Mutating a minibinder against a bacterial CN hydrolase domain-containing protein

The binder covers a surface of this bacterial CN hydrolase domain-containing protein made up of two stretches of strand, their adjoining glycine-rich loops and the side of a nearby helix.

Target sequence: MRTTVCELPHLPALLDPAWAALCAHTHAEQSALVLLPEFAFVEPVWETLPPDPARWDAAVALSDAWQERLHELGADWVVSARPVTVDGRRLNEGFAWSRLGGYTPLRRKFHLPDEPGGWEAHWFERGDAAFPRFNAGALAFGLNICSELWALDTYGDYAALGGLQAILSPRATAAATTAKWLAVGTVAAARTGAYSLSSNRVDTAAGTYGGAGWVISPDGVLLARTSPAQPFCTVDLDLQAPAAAQATYPRYVFSSTSPQP

The starting binder, 79 residues long: REVLSKEEQKEFRRLVVELYRRREDAYLAEHGEPVPVELAATYAKDEDGELAALGAPATSPLYPDDDELEALLEEAKAA

This is the structural model for those sequences.
């Protein structure tokens, strides 16, 4: 399954040409699935306090408008996380968009940062505590939104579910922390025997968001990483590789069906 | 690639869910047990609260193939 990870800016003057370039890339690569950054199209509202309802509503409206443009990627599936207001609740909603079936909410981010530069817990509410398996066609995946990559207990739960092929992680993370994020992505992949895929926001001037989308193999090997020179990467995921990896060290050590002497 | 209208997408979702559920009901009737989790399709609710089928593992023999899905797509476009 041809899957694209990316880094994208959010400022309109930068996003418009980056989006056109991403669309050209996904068409040329025949991408089946595109993973977009956390809050890909909107300002990172969580950087400041107090929460501003007008800025939130504008972020939701802008995300609604961009939802109508996802078809421009030419892919069968798009996965990301966006702002929504549902029954008066502000939420960070992980979603899948299908070319044939349209938009589907998947799960809402539960593990929210609460610190300077990352005031998510003041801006929106905790969503879904459960981390179920989802599908994008034949691709079975888990959705760990940004900080949720650090929810290490979910990887044991994914392994117990069985049949998981990827962990998808939209991010909004700082350049200075890229090494830590790559490390947790590697653990996610190696522990579960699933691919780890991530796409991140990028800043061109201030350098806050560091880009560096990745594809990490089921055995924890870095297959691709985005950069300013190569902001989009497409990898053909082998849907059989996760099952094979799950039967190997160290995954089988934690299996309830481990071989008996 | 063909771009579907929102109405065509909703009809396609409905037809796929109907077929998925019919296959699962037949499995339950034949085996006396639900489809095993490792072979089962996944579902979610769309924006309107209607059920959407997201897909199933490629190893599952139970669910529609590409030819069957293409037939449902043509039916959805005709509605």
């Amino acid at each position: 399954m041809r899957t694209t990870v990316c880094e994208l800016p959010h400022l309109p003057a930068l996003l418009d040409p980056a989006w056109a370039a991403l669309c050209a890339h996904t068409h040329a690569e025949q991408s089946a699935l595109v993973l977009l950054p956390e809050f890909a199209f909107v300002e990172p509202v969580w950087e400041t306090l107090p929460p501003d309802p007008a800025r939130w509503d504008a972020a939701v409206a802008l995300s609604d408008a961009w939802q109508e443009r996802l078809h421009e990627l030419g892919a069968d599936w798009v996965v990301s996380a966006r702002p929504v207001t549902v029954d008066g609740r502000r939420l960070n909603e992980g979603f899948a968009w299908s070319r044939l079936g349209g938009y589907t909410p998947l799960r809402r981010k539960f593990h929210l940062p609460d610190e300077p530069g990352g005031w998510e817990a003041h801006w929106f509410e905790r969503g879904d505590a459960a981390f179920p398996r989802f599908n994008a066609g034949a691709l079975a995946f888990g959705l760990n939104i940004c900080s949720e990559l650090w929810a290490l207990d979910t990887y044991g739960d994914y392994a117990a579910l069985g049949g998981l092929q990827a962990i998808l992680s939209p991010r909004a993370t700082a350049a200075a922390t890229t090494a830590k994020w790559l490390a947790v992505g590697t653990v996610a992949a190696a522990r579960t025997g699933a691919y780890s895929l991530s796409s991140n926001r990028v800043d061109t001037a201030a350098g806050t968001y560091g880009g560096a989308g990745w594809v990490i193999s089921p055995d924890g090997v870095l297959l691709a990483r985005t950069s300013p020179a190569q902001p989009f990467c497409t990898v053909d995921l082998d849907l059989q590789a996760p099952a094979a990896a799950q039967a190997t060290y160290p995954r089988y050590v934690f299996s309830s069906t481990s071989p008996q002497p | 690639r063909e771009v579907l209208s929102k109405e065509e997408q909703k009809e396609f979702r409905r037809l796929v869910v109907e077929l998925y559920r019919r296959r699962e009901d037949a499995y339950l009737a034949e085996h006396g047990e639900p489809v095993p989790v490792e072979l089962a399709a996944t579902y979610a609710k769309d924006e309107d609260g209607e059920l959407a089928a997201l897909g199933a593992p490629a190893t599952s023999p139970l669910y529609p193939d590409d030819d069957e899905l293409e037939a449902l797509l043509e039916e959805a476009k005709a509605a």

All structures and changes in binding described here are computed, not measured. Each mutant is built on and compared with the baseline, the best design up to that point.

The first mutant carries R21A, in the binder's first helix, where Arg21 has no lasting contact with the target. The change leaves predicted affinity about the same. Ala21 makes no lasting contact either, so the position seems to matter little, although binder Glu2 loses a hydrogen bond to target Arg99. The baseline stays.

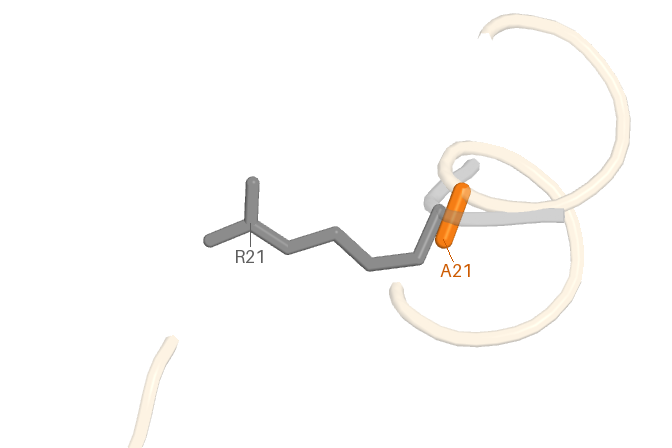
R21A, with no target residue near enough to draw; close-ups show old side chains in gray, new ones in orange and target residues in blue. In every panel, a dashed line is a polar contact in that particular model; the text follows the consensus of the predictions, so the two can differ.

The next mutant combines A40G, D46L and L54K. The backbone of binder Ala40 hydrogen-bonds to target Arg133, and Asp46 grazes target Tyr103 and Pro105. Leu54, in the binder's second strand, rests against target Thr104, Phe134 and Asn135 and pairs backbones with Gly137. Predicted binding is reduced, and the mutations are dropped. Gly40 keeps its bond and Leu46 meets Pro105, but Lys54 reaches Leu106 and pairs with Asn135 instead. This shift may disturb the neighbors, since binder Val37 and Thr42 both lose hydrogen bonds.

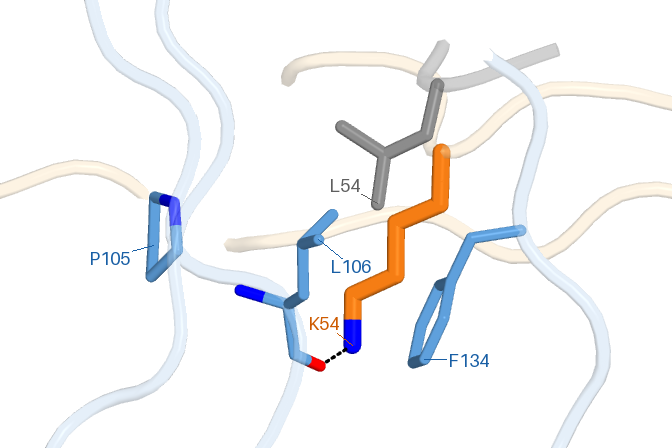
L54K near target Pro105, Leu106 and Phe134, with the old binder superimposed on the new pose.

R13I and P57N come together. Arg13, in the binder's first helix, lies against target Gly101 and hydrogen-bonds to its backbone, while the binder's loop residue Pro57 brushes target Arg133, Asn135 and Ala138. The computed effect is strongly unfavorable, and neither is kept. No reliable bound arrangement emerges, so there are no new contacts to interpret.

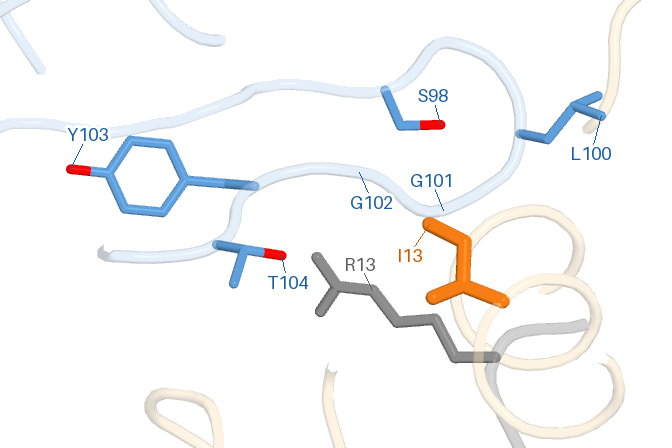
R13I near target Ser98 and Leu100 through Thr104, with the mutant superimposed on the earlier pose.

R13I is then tried alone, replacing the same arginine beside target Gly101. It sharply decreases predicted affinity and is discarded. Again the binder cannot be placed with confidence, so this mutation suffices without P57N. Glycine leaves its backbone exposed, and a short, branched isoleucine probably fails here because its side chain cannot donate a hydrogen bond to it.

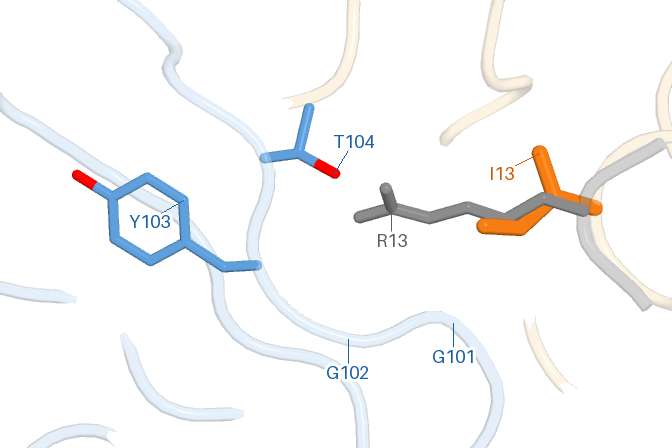
R13I beside target Gly101, Gly102, Tyr103 and Thr104.

F12K alters the neighboring helix position, where binder Phe12 leans on target Leu100. Modelled binding is greatly reduced, and the baseline stands. Lys12 still touches Leu100, but binder Glu2 and Gln9 lose hydrogen bonds to target Arg99, and a new salt bridge from binder Glu70 to that arginine does not compensate. A charged, flexible lysine is probably a poor cover for a hydrophobic leucine.

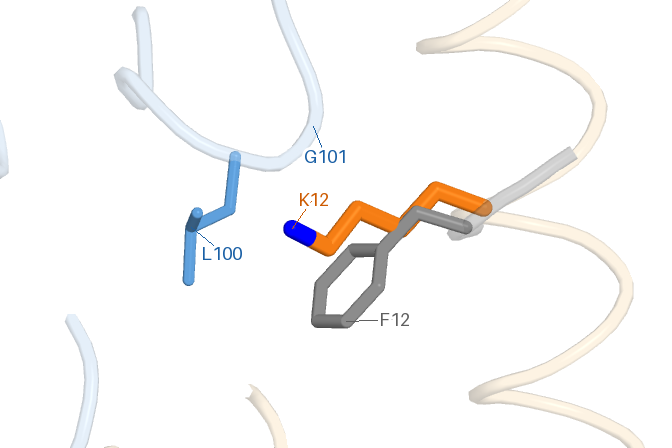
F12K beside target Leu100 and Gly101.

E38A and A40S share a binder loop, where Glu38 only skims target Arg133 and Ala40 bonds to it through the backbone. The predicted effect is favorable, and this mutant becomes the baseline. The backbone of Ala38 now hydrogen-bonds to Arg133, and Ser40 adds a side-chain bond to its backbone one. Binder Tyr63 also settles against target Gly137 and Ala138. Small residues may let the loop fit closely around the arginine, though the two mutations cannot be credited separately.

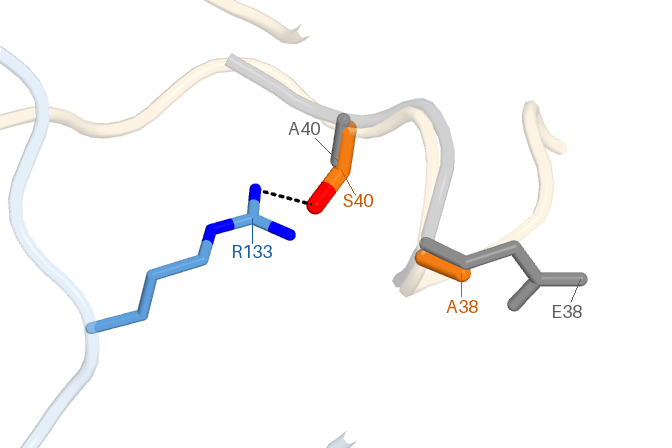
E38A and A40S beside target Arg133.

T42E is paired with Y63W. Thr42, in the binder's first strand, contacts target Arg133 and Phe134 and hydrogen-bonds to Asn135, while binder Tyr63 covers target Gly137 and Ala138. Together they greatly decrease predicted affinity and are set aside. Glu42 forms a salt bridge with Arg133 but gives up Phe134 and Asn135, Trp63 finds no stable contact, and binder Ala38 and Ser40 each lose a bond to Arg133. The salt bridge seems a poor trade for this network.

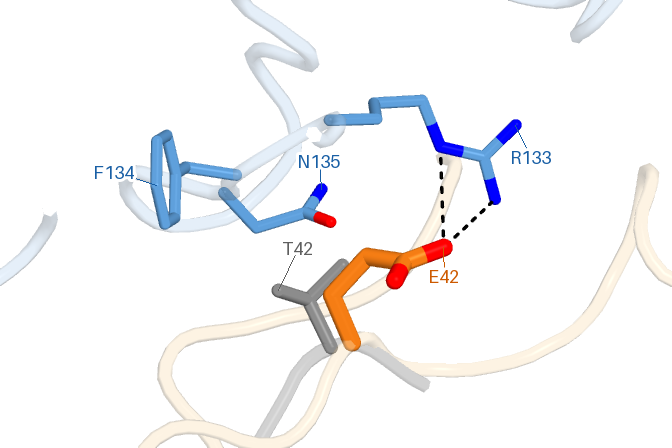
T42E beside target Arg133, Phe134 and Asn135.

Another mutant carries K6E, A44Y and A56R. Lys6, in the binder's first helix, forms a salt bridge with target Glu68. Ala44, in its first strand, lightly touches target Thr104 and Pro105, and Ala56, in a loop, pairs backbones with target Gly137. Predicted binding falls steeply, and the baseline is unchanged. No dependable complex is obtained. Charge repulsion from Glu68 and crowding where the alanines sat are both plausible, but cannot be told apart.

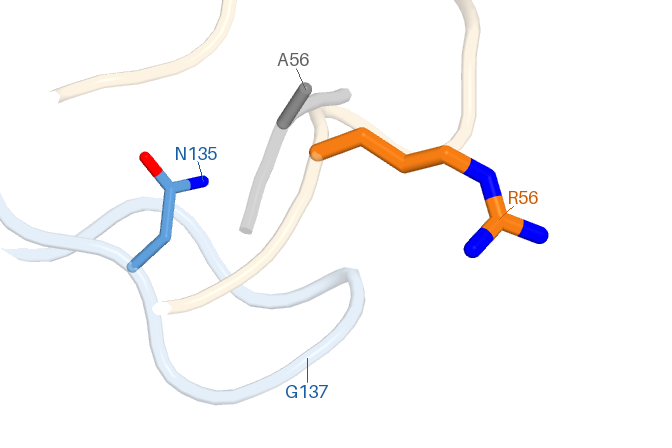
A56R beside target Asn135 and Gly137.

L73I falls in the binder's second helix, where Leu73 touches target Leu100. The computed effect is favorable, and the mutation joins the baseline. Ile73 keeps that contact. Elsewhere, binder Val3 now nestles against target Trp97 and Arg99, and binder Leu4 pairs backbones with Arg99, although binder Tyr63 slips off target Gly137. A differently branched side chain, still hydrophobic, may help the binder's N-terminal segment seat itself.

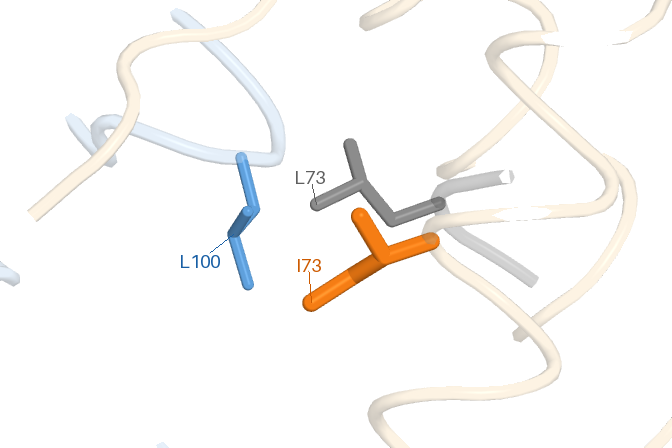
L73I beside target Leu100.

V16S, L28E and V37D each replace a hydrophobic residue with a polar one. Val16 and Leu28, in the binder's first helix, have no persistent target contact, and its loop residue Val37 bonds through the backbone to target Arg133. The set increases predicted affinity, and all three are carried forward. Ser16 and Glu28 stay clear of the target, Asp37 keeps the backbone bond, and binder Tyr63 returns to target Gly137. A negative charge near Arg133 might help, but no salt bridge appears, and the contacts leave the gain largely unexplained.

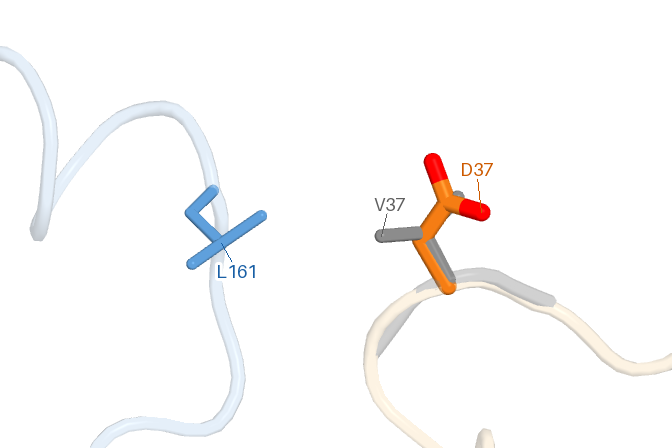
V37D near target Leu161.

R13Q and L54D remove the binder arginine that bonds to target Gly101 and the binder leucine that rests on target Thr104, Phe134 and Asn135. Modelled binding is much reduced, so both are dropped. The mutant has no trustworthy placement. Glutamine may be too short to stand in for arginine, and aspartate would put a charge against a phenyl ring; either could be responsible.

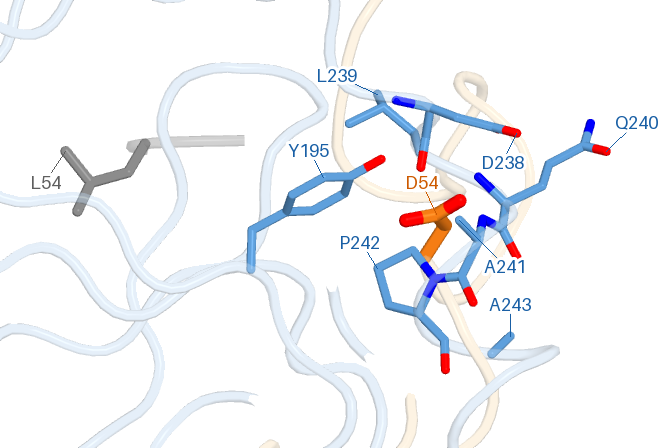
L54D with target Tyr195 and Asp238 through Ala243, the mutant being superimposed on the earlier pose.

E2L, D46W and A58I all introduce hydrophobic side chains. The backbone of binder Glu2 bonds to target Arg99, while Asp46 just reaches target Tyr103 and Pro105, and Ala58 target Ala138. The predicted effect is strongly unfavorable, and none is retained. With no convincing bound model the cause is unclear, though a light contact need not mean there is room for a large residue.

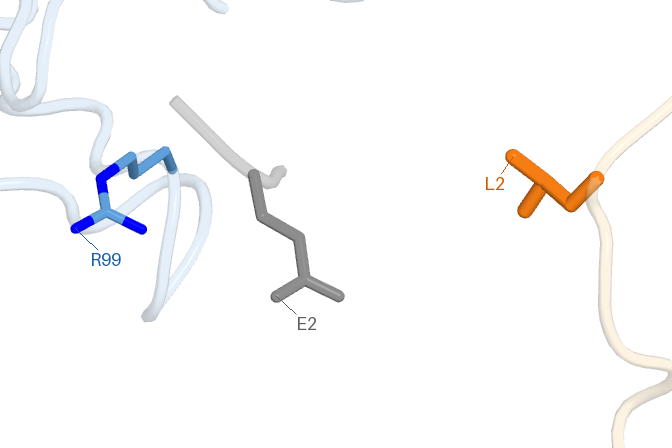
E2L beside target Arg99, with the mutant superimposed on the earlier pose.

R1E, L54F and P57R follow. Binder Arg1 forms a salt bridge with target Asp76 while lying against the like-charged Arg99. Binder Leu54 occupies its patch by target Phe134, and Pro57 skirts target Arg133, Asn135 and Ala138. The combination sharply decreases predicted affinity and is not kept. Its position on the target is uncertain. Glu1 could repel Asp76, Phe54 could be too bulky, and Arg57 could repel Arg133, but none is tested alone.

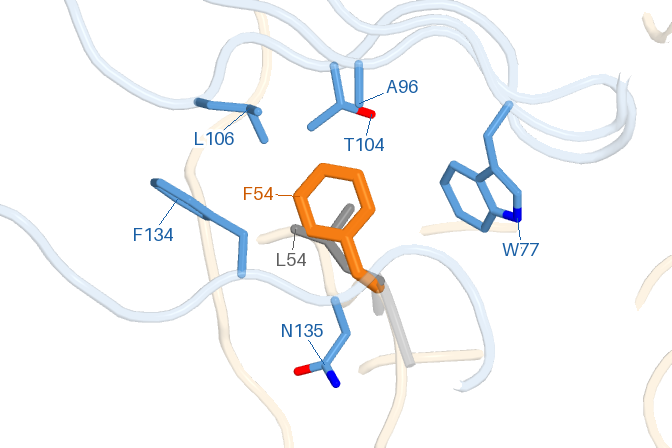
L54F among target Trp77, Ala96, Thr104, Leu106, Phe134 and Asn135.

E2A, L4M and Q9S lie near the binder's N-terminus. Glu2 and Leu4 use their backbones to bond with target Arg99, and Leu4 also touches target Leu100. Gln9 hydrogen-bonds to the Arg99 backbone and lies along target Leu100 through Gly102. Computed binding is greatly reduced, and the baseline holds. Ala2 and Met4 preserve their contacts, but Ser9 bonds to the Leu100 backbone instead and packs only against Gly101. Serine's short reach is the likeliest cause, though it is not isolated, and contacts with target Phe134 and Asn135 shift too.

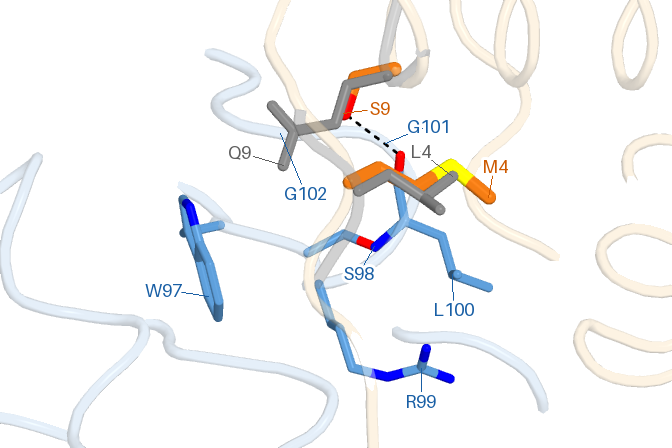
Q9S and L4M beside target Trp97 through Gly102.

L4V and D46S shorten the binder leucine that holds target Arg99 and Leu100 and the binder aspartate that grazes target Tyr103 and Pro105. The predicted effect is unfavorable, and both are left behind. Ser46 remains peripheral. Val4 touches Arg99 but loses the backbone pairing and Leu100, and binder Val3 lets go of target Trp97 and Arg99. Valine may be too short here, since leucine and methionine both reach Leu100.

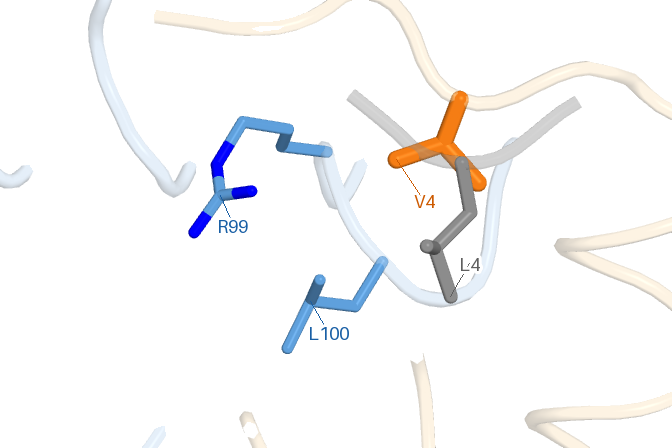
L4V beside target Arg99 and Leu100.

The best design overall carries V16S, L28E, V37D, E38A, A40S and L73I. It has a confidently modelled interface and is predicted to bind far better than the starting binder.

Final sequence: REVLSKEEQKEFRRLSVELYRRREDAYEAEHGEPVPDALSATYAKDEDGELAALGAPATSPLYPDDDELEALIEEAKAA

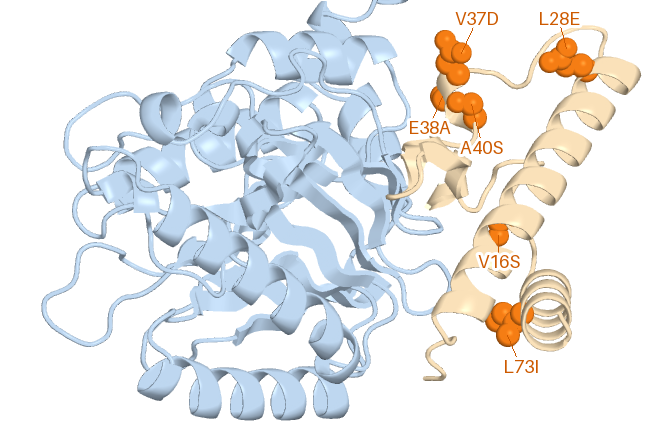
The final complex, with the target in pale blue, the binder in pale orange and side chains that differ from the start as orange spheres.

The predictions favor a binder that holds two patches of this target. At the first, target Leu100 wants hydrophobic cover, supplied by binder Leu4, Phe12 and Ile73, with Val3 against target Trp97. The target backbone at Arg99 and Gly101 suits long hydrogen-bond donors such as binder Gln9 and Arg13. Binder Arg1 and Lys6 complement target Asp76 and Glu68, although their individual value is untested.

At the second patch, the predictions favor a loop that offers target Arg133 backbone hydrogen bonds from binder Asp37, Ala38 and Ser40, plus the serine hydroxyl. A small polar side chain at binder position 42 suits target Asn135, leucine at 54 suits target Phe134, and the backbones of 54 and 56 pair with target Gly137, beside binder Tyr63.

The clearest things to avoid are lysine at binder position 12 and isoleucine at 13, each of which sharply lowers predicted binding on its own. Combined mutants also caution against shortening positions 4 and 9, replacing Leu54, adding bulk at marginal contacts, and trading a hydrogen-bond network for a salt bridge.